# Fitting a nanobody to a bacterial sulfur carrier protein

How does a binder grip a surface that mixes oily side chains with charged ones and ends in a glycine-rich tail? Nonpolar groups favor burial, arginines need water or polar partners, and glycine offers only backbone. This is the problem posed by the sulfur carrier subunit of bacterial molybdopterin synthase, approached here with a 112-residue nanobody. All structures and outcomes below come from computational prediction of the interface, and none is measured.

Target sequence: MPIVVRVPTPLRRLTNGQGEISVDVEGPISLSELIERLEGMFPGVKERLLDENGEIRRFVNLYVNDEDVRFLQGVQTQLKPGDVLSIVPAIAGGL

Starting nanobody: EVQLVESGGGLVQAGGSLRLSCVASGIDISDDLLAWYRQPPGNERDWVATILGGTTKYADSVKGRFTVSRDNAKNTLYLQMNSLEPEDTATYYCWDFLEMIWGQGTLVTVSS

Predicted structure:
């Protein structure tokens, strides 16, 4: 089973209009590694999710199976086949 | 080159109104997540309002007084500010989520 990445409308110009991306993995990978894979598939995605220090940008929230990764292990959060990453703009701003 | 340019700021009496404009060039903002932020003197930028498609959201401090809108034909984002208070004094910035760019800001001063 792949990891499914849900892409919000304002980012779909980077993913060729796709709202869901399937990423095939053989075993658990970190969120940071998954983002590197997404960057390889769709250049520019990493820059919208992580800052230059590798920290999650203040204007985006990342959810793994509906849990905010900031309450997990951040970019070190592990994902396995069948997990879902949701990329959600922080509409309220400001965090 | 992609740019956002804010205008419409100025000096206004408490209780007054202003409309800010943010004109985008180099991109089509029709489907973008756009926001207004403001930076009061000596403080950090605070979120004010967001628009994505037909959905809008507002900071509690401006709800009912401010309205964000977009004119896609003019590639322009607006902020209508009514019932202005001295605490609304700030430099106002527009922001585009996809391009991760800010405008240069427009100063709003509300006198009592």
């Amino acid at each position: 089973m792949p990891i499914v990445v849900r892409v919000p409308t304002p980012l779909r110009r980077l993913t060729n209009g796709q709202g869901e991306i399937s990423v095939d993995v053989e075993g658990p990978i970190s969120l940071s590694e998954l983002i590197e894979r997404l960057e390889g598939m769709f250049p520019g995605v990493k820059e919208r999710l992580l800052d230059e220090n590798g920290e999650i940008r203040r204007f985006v929230n990342l959810y793994v199976n509906d849990e905010d990764v900031r309450f997990l292990q951040g970019v070190q959060t592990q994902l396995k086949p069948g997990d879902v990453l949701s990329i959600v703009p922080a509409i309220a701003g400001g965090l | 080159e992609v740019q956002l340019v804010e205008s419409g700021g100025g000096l206004v009496q408490a209780g007054g109104s202003l409309r800010l404009s943010c004109v985008a060039s180099g991109i089509d903002i029709s489907d973008d997540l756009l926001a207004w932020y403001r930076q009061p003197p000596g403080n950090e930028r605070d979120w004010v309002a967001t628009i994505l498609g037909g959905t809008t959201k507002y900071a509690d401090s401006v709800k009912g007084r401010f309205t964000v809108s977009r004119d896609n034909a003019k590639n322009t984002l607006y902020l209508q500010m009514n019932s202005l208070e001295p605490e609304d004094t700030a430099t106002y910035y527009c922001w585009d989520f996809l391009e991760m760019i800010w405008g240069q800001g427009t100063l709003v001063t509300v006198s009592s």

Residues are numbered sequentially along each chain, without an antibody numbering scheme. Each design is built from and compared with the reference, meaning the best design so far.

## CDR3 and the target's helical patch

The first design combines W to P at position 95 with F to W at position 97. In the starting nanobody, W95 rests on the target's F59, while F97 lies against the target's P10, L11, F59 and P89. The design ranks lower, and no reliable binding pose emerges. Proline may distort the backbone, or tryptophan may crowd the space at 97, but the effects cannot be separated.

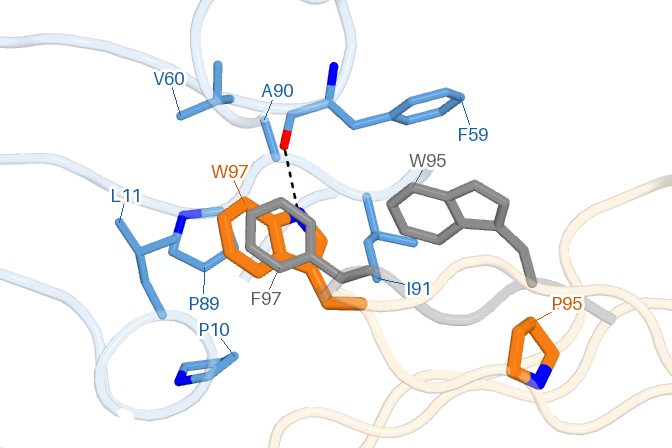
F to W at position 97 and W to P at position 95 near the target's P10, L11, F59 and P89, with old side chains gray, new ones orange and target residues blue. Each close-up shows one of several predicted models, with close polar atoms joined by dashes; the text follows the consensus of the predictions, so the two can differ.

Next comes D to W at position 28, in CDR1, together with L to V at position 98. The binder's D28 makes a backbone hydrogen bond to the target's R13. Its L98 touches the target's L11, R13 and L14 and forms a backbone hydrogen bond to R48. The modelled interaction gets weaker, with no dependable pose. Valine's shorter reach could matter, as could the bulky tryptophan.

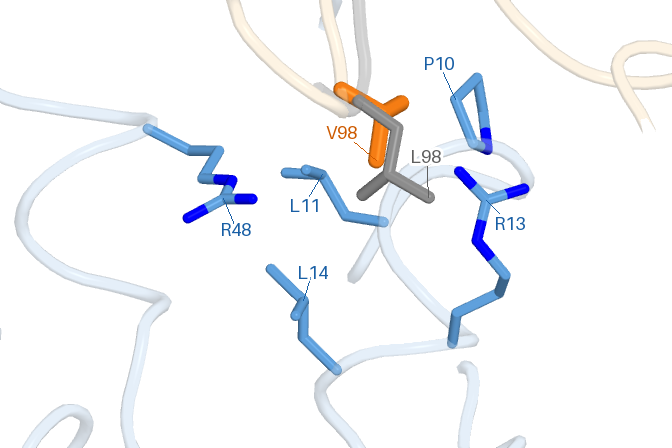
L to V at position 98, beside the target's L11, R13, L14 and R48.

L to E at position 98 places an acid where leucine meets the target's L11, R13 and L14. This design ranks far lower and cannot be placed with confidence. Although arginines are nearby, the likely problem is the cost of stripping water from a carboxylate to set it against leucines.

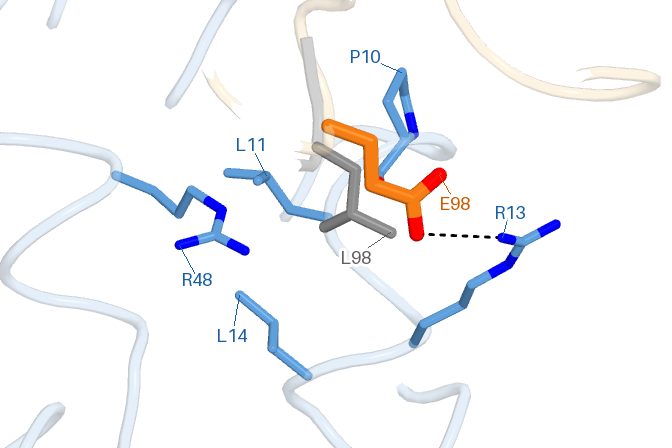
L to E at position 98, with the target's L11, R13, L14 and R48.

L to F at position 98 offers the same target residues an aromatic ring. The modelled interaction gets stronger, and F98 enters the reference. It keeps leucine's contacts and backbone hydrogen bond while also lying against the target's R48. A broad ring probably suits both the leucines and the long arginine side chains. Elsewhere, the binder's F97 exchanges the target's F59 for V60, D32 loses its salt bridge to the target's R13, and M100 leaves the target's E47.

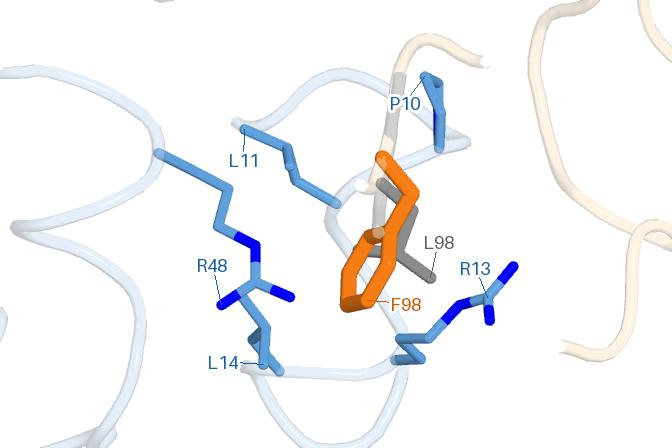
L to F at position 98, among the target's L11, R13, L14 and R48.

## The edges of the interface

G to D at position 54 alters a CDR2 residue that has no consistent contact with the target. The ranking is essentially unchanged, so the reference stays. Aspartate finds no steady partner either, which probably explains the indifference. The binder's D31 picks up the target's T9, while W102 loses the target's F59.

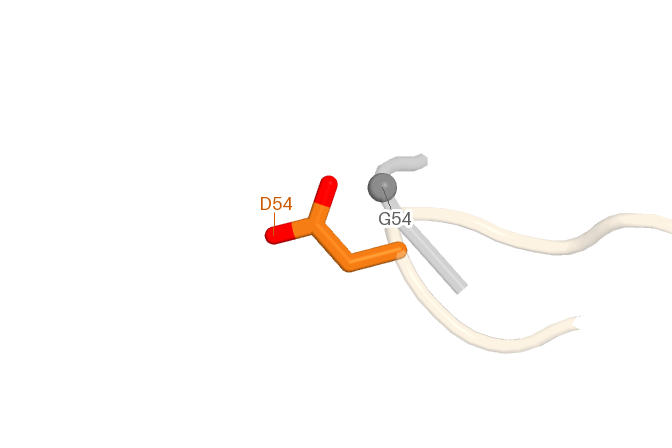
G to D at position 54, with no target residue close enough to be drawn.

Another design pairs G to D at position 54 with M to Q at position 100, where methionine leans on the target's R48 and R57. It ranks higher, and both substitutions carry forward. D54 still has no regular contact, whereas Q100 stays against R57 and hydrogen-bonds to the backbone of R48. Since D54 alone made little difference, glutamine is the likely contributor: its amide can satisfy a polar backbone group much better than methionine can.

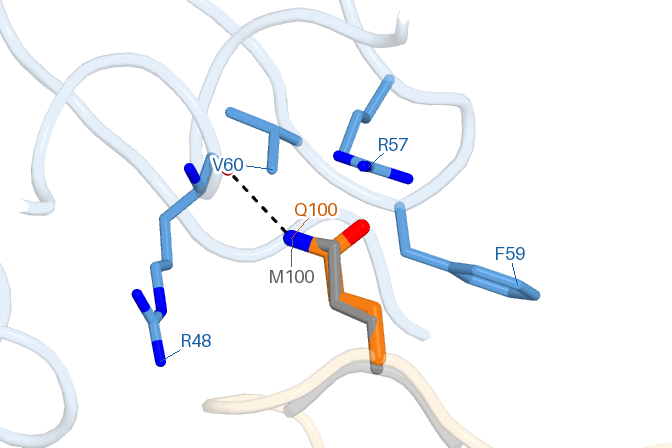
M to Q at position 100, near the target's R48, R57 and F59.

## CDR2 and the target's tail

T to W at position 50 enlarges a residue that, in the current reference, touches only the target's L95. The modelled interaction strengthens, making this the new reference. W50 lies against the target's I91, G94 and L95 and hydrogen-bonds to the backbone of A92 and G94, while the binder's K57 loses contact with L95. Tryptophan seems to suit this tail by supplying both a wide nonpolar face and hydrogen bonding.

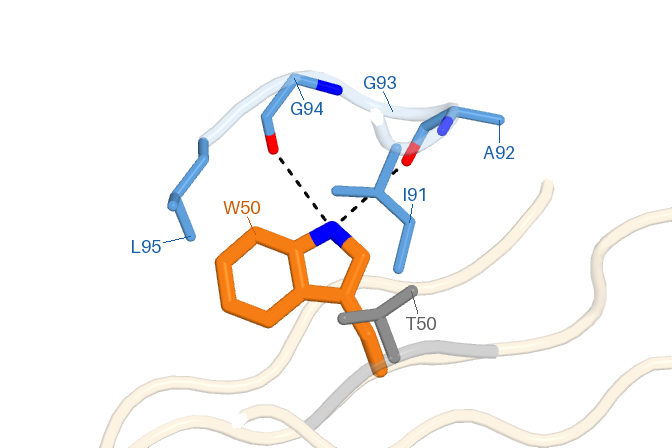
T to W at position 50, alongside the target's tail from I91 to L95.

L to Y at position 52 arrives with K to F at position 57. The binder's L52 sits against the target's T9, P10 and L95, and K57 only grazes the target's G93 and G94. The pair ranks far lower and yields no trustworthy pose. The added rings may crowd the tail, though either substitution could be responsible.

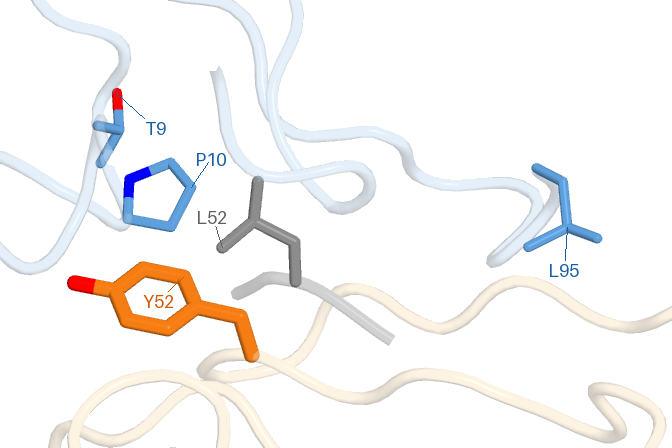
L to Y at position 52, near the target's T9, P10 and L95.

With W to L at position 50, an aliphatic side chain replaces the ring that covers the tail and bonds to its backbone. The result is a weaker modelled interaction. L50 still reaches the target's I91 and L95, and the binder's W47 gains I91, but the G94 contact and the hydrogen bonds disappear. Nonpolar character alone apparently cannot replace tryptophan's breadth and polar NH group.

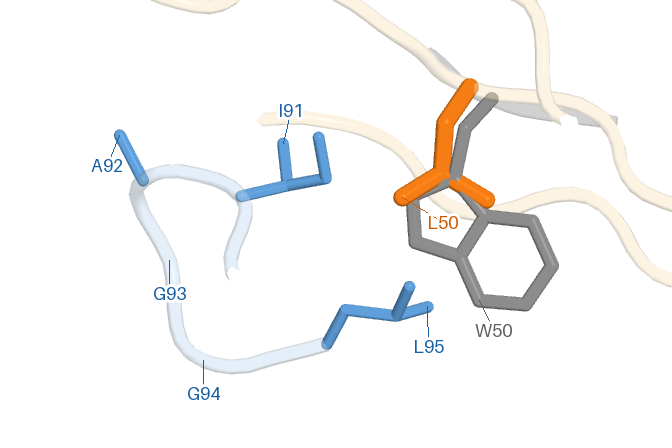
W to L at position 50, beside the target's I91, A92, G94 and L95.

## Around the target's prolines

F to G at position 97 removes the side chain that contacts the target's P10, L11, V60 and P89. The modelled interaction becomes much weaker, and the pose is uncertain. Glycine presumably leaves this nonpolar surface uncovered and may also loosen CDR3.

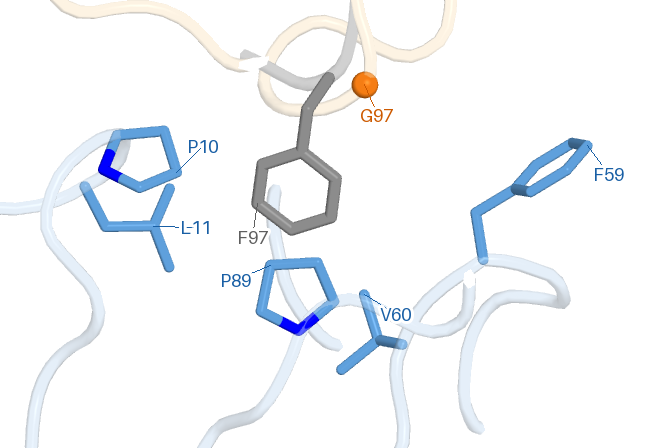
F to G at position 97, laid onto the earlier design's pose, with the target's P10, L11, V60 and P89.

L to I at position 33 shifts the branch point of a CDR1 side chain touching the target's P10, P89, I91 and L95. The design ranks lower. I33 touches the same residues, but the binder's L52 loses P10. Branching closer to the backbone may disturb neighboring side chains, although the contacts offer only a partial explanation.

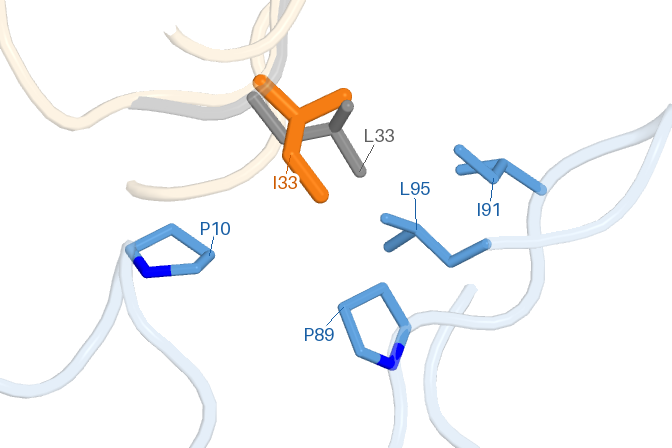
L to I at position 33, among the target's P10, P89, I91 and L95.

The following design combines L to F at position 52 with F to L at position 97. Both original residues touch the target's P10, with L52 also reaching T9 and L95, and F97 reaching L11, V60 and P89. The ranking falls a long way, and no convincing pose is found. Crowding at 52 and underfilling at 97 are both plausible.

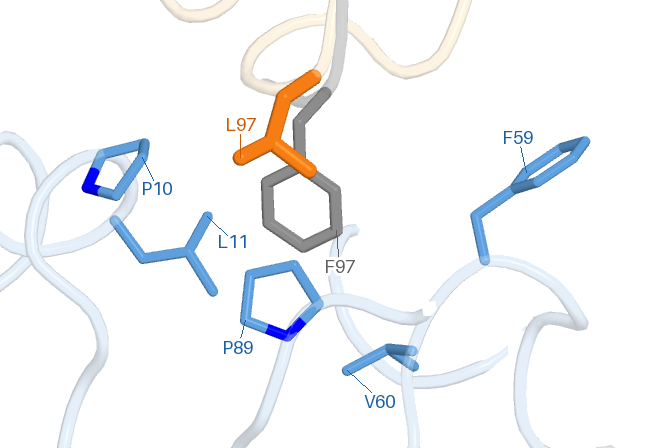
F to L at position 97, near the target's P10, L11, V60 and P89.

F to L at position 97 then appears alone, replacing the ring that spans the target's P10, L11, V60 and P89. The modelled interaction is far weaker. L97 keeps the prolines but misses L11 and V60. The binder's L33 also loses the target's P89, and L52 loses T9, while D32 regains its salt bridge to the target's R13. Leucine seems too small here, and this substitution could account for the preceding result without any contribution from position 52.

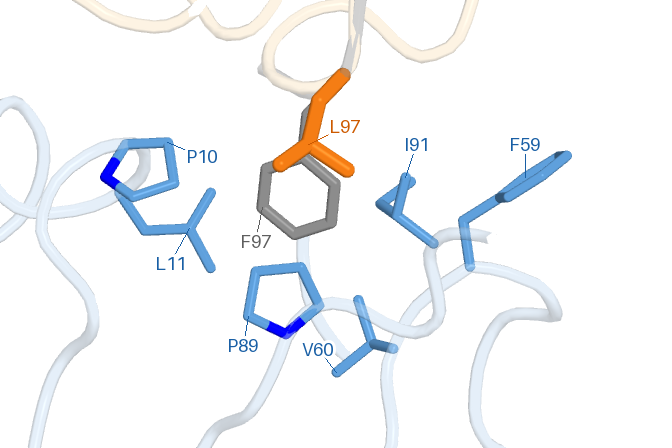
F to L at position 97 on its own, with the target's P10, L11, V60 and P89.

## CDR1 and CDR3 around the target's R13

F to D at position 98 puts a short acid in place of the ring touching the target's L11, R13, L14 and R48. It ranks far lower, without a credible pose. As with glutamate, attraction to the arginines probably cannot repay the burial of a charge and the loss of nonpolar contact.

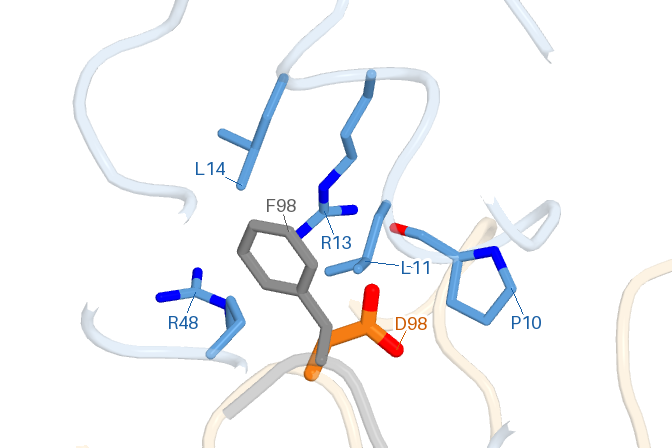
F to D at position 98, beside the target's L11, R13, L14 and R48.

L to M at position 33 brings a longer, unbranched chain to the spot where leucine meets the target's P10, P89, I91 and L95. The modelled interaction weakens. M33 loses L95, and the binder's W50 loses its G94 contact and its hydrogen bonds to the tail, although the binder's Y37 gains a hydrogen bond to the backbone of I91. Together with the isoleucine result, this suggests that leucine's particular shape helps its neighbors fit.

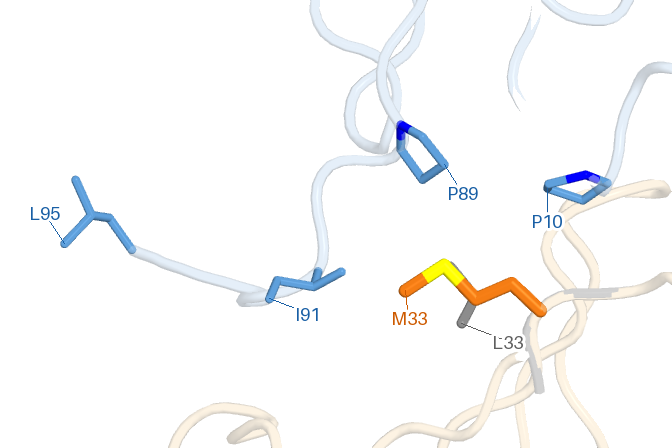
L to M at position 33, near the target's P10, P89, I91 and L95.

D to V at position 32 replaces an acid that only brushes the target's P10 and R13. This design ranks far below the reference. V32 barely reaches R13, and the binder's F97 gains the target's F59, changes too modest to explain the drop. Aspartate may provide a useful charge near R13 or support the shape of CDR1.

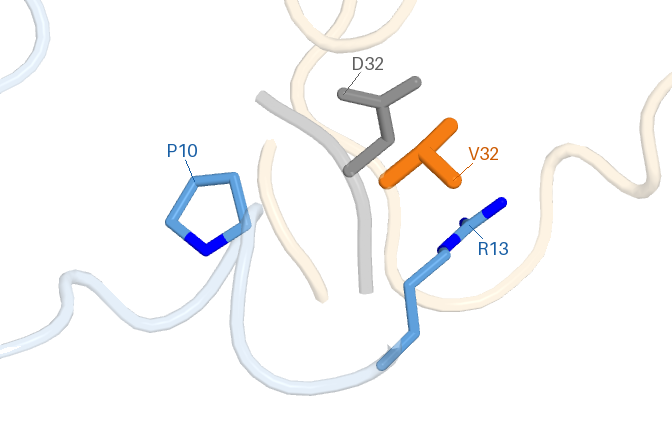
D to V at position 32, with the target's P10 and R13.

F to G at position 98 leaves only backbone where the ring meets the target's L11, R13, L14 and R48. A much weaker modelled interaction follows. G98 makes backbone hydrogen bonds to R13 and R48, the binder's D32 and E99 form salt bridges with R13, and Y37 reaches the target's F59. However, the ring's packing is gone, and the binder's D28, L33 and L52 lose contacts with the target's R13, P10 and T9, respectively. The new polar contacts apparently cannot compensate.

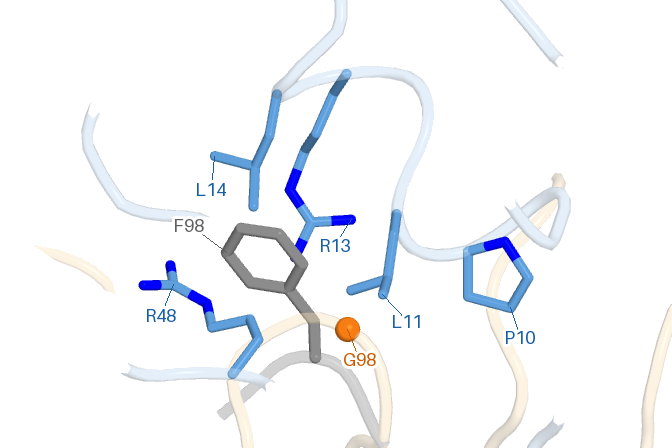
F to G at position 98, near the target's L11, R13, L14 and R48.

## The whole interface

The best design carries T to W at position 50, G to D at position 54, L to F at position 98 and M to Q at position 100. It ranks far higher than the starting nanobody, and its interface is predicted with confidence.

Final nanobody: EVQLVESGGGLVQAGGSLRLSCVASGIDISDDLLAWYRQPPGNERDWVAWILGDTTKYADSVKGRFTVSRDNAKNTLYLQMNSLEPEDTATYYCWDFFEQIWGQGTLVTVSS

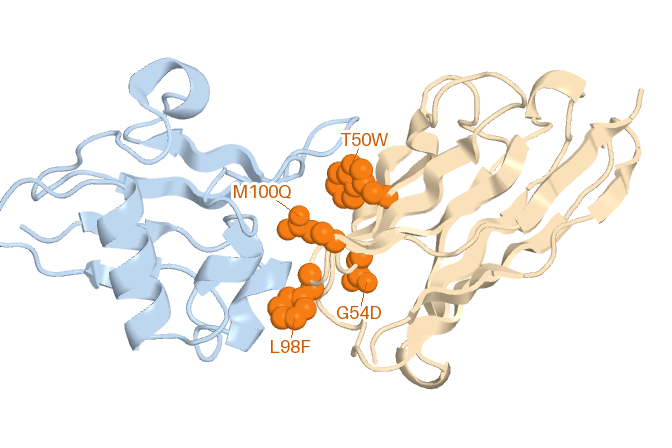
The final complex, with the target pale blue, the binder pale orange and side chains that differ from the start as orange spheres.

The predictions favor aromatic side chains at three binder positions. F97 covers the target's P10, L11, V60 and P89. F98 lies among the target's L11, R13, L14 and R48. W50 meets the tail with both packing and hydrogen bonds to its backbone. Around these, the predictions favor leucine at binder position 33, aspartate at 32 and probably glutamine at 100, where it can bond to the backbone of the target's R48. Position 54 appears to accept either glycine or aspartate. The binder's L52 and W95 also contact the target and are sensible to keep, though neither was changed alone.

The predictions argue against shrinking the rings at 50, 97 or 98, and against treating similar nonpolar residues as interchangeable at 33. They also argue against an acid at 98: despite its neighboring arginines, this part of the target appears to want a large nonpolar side chain.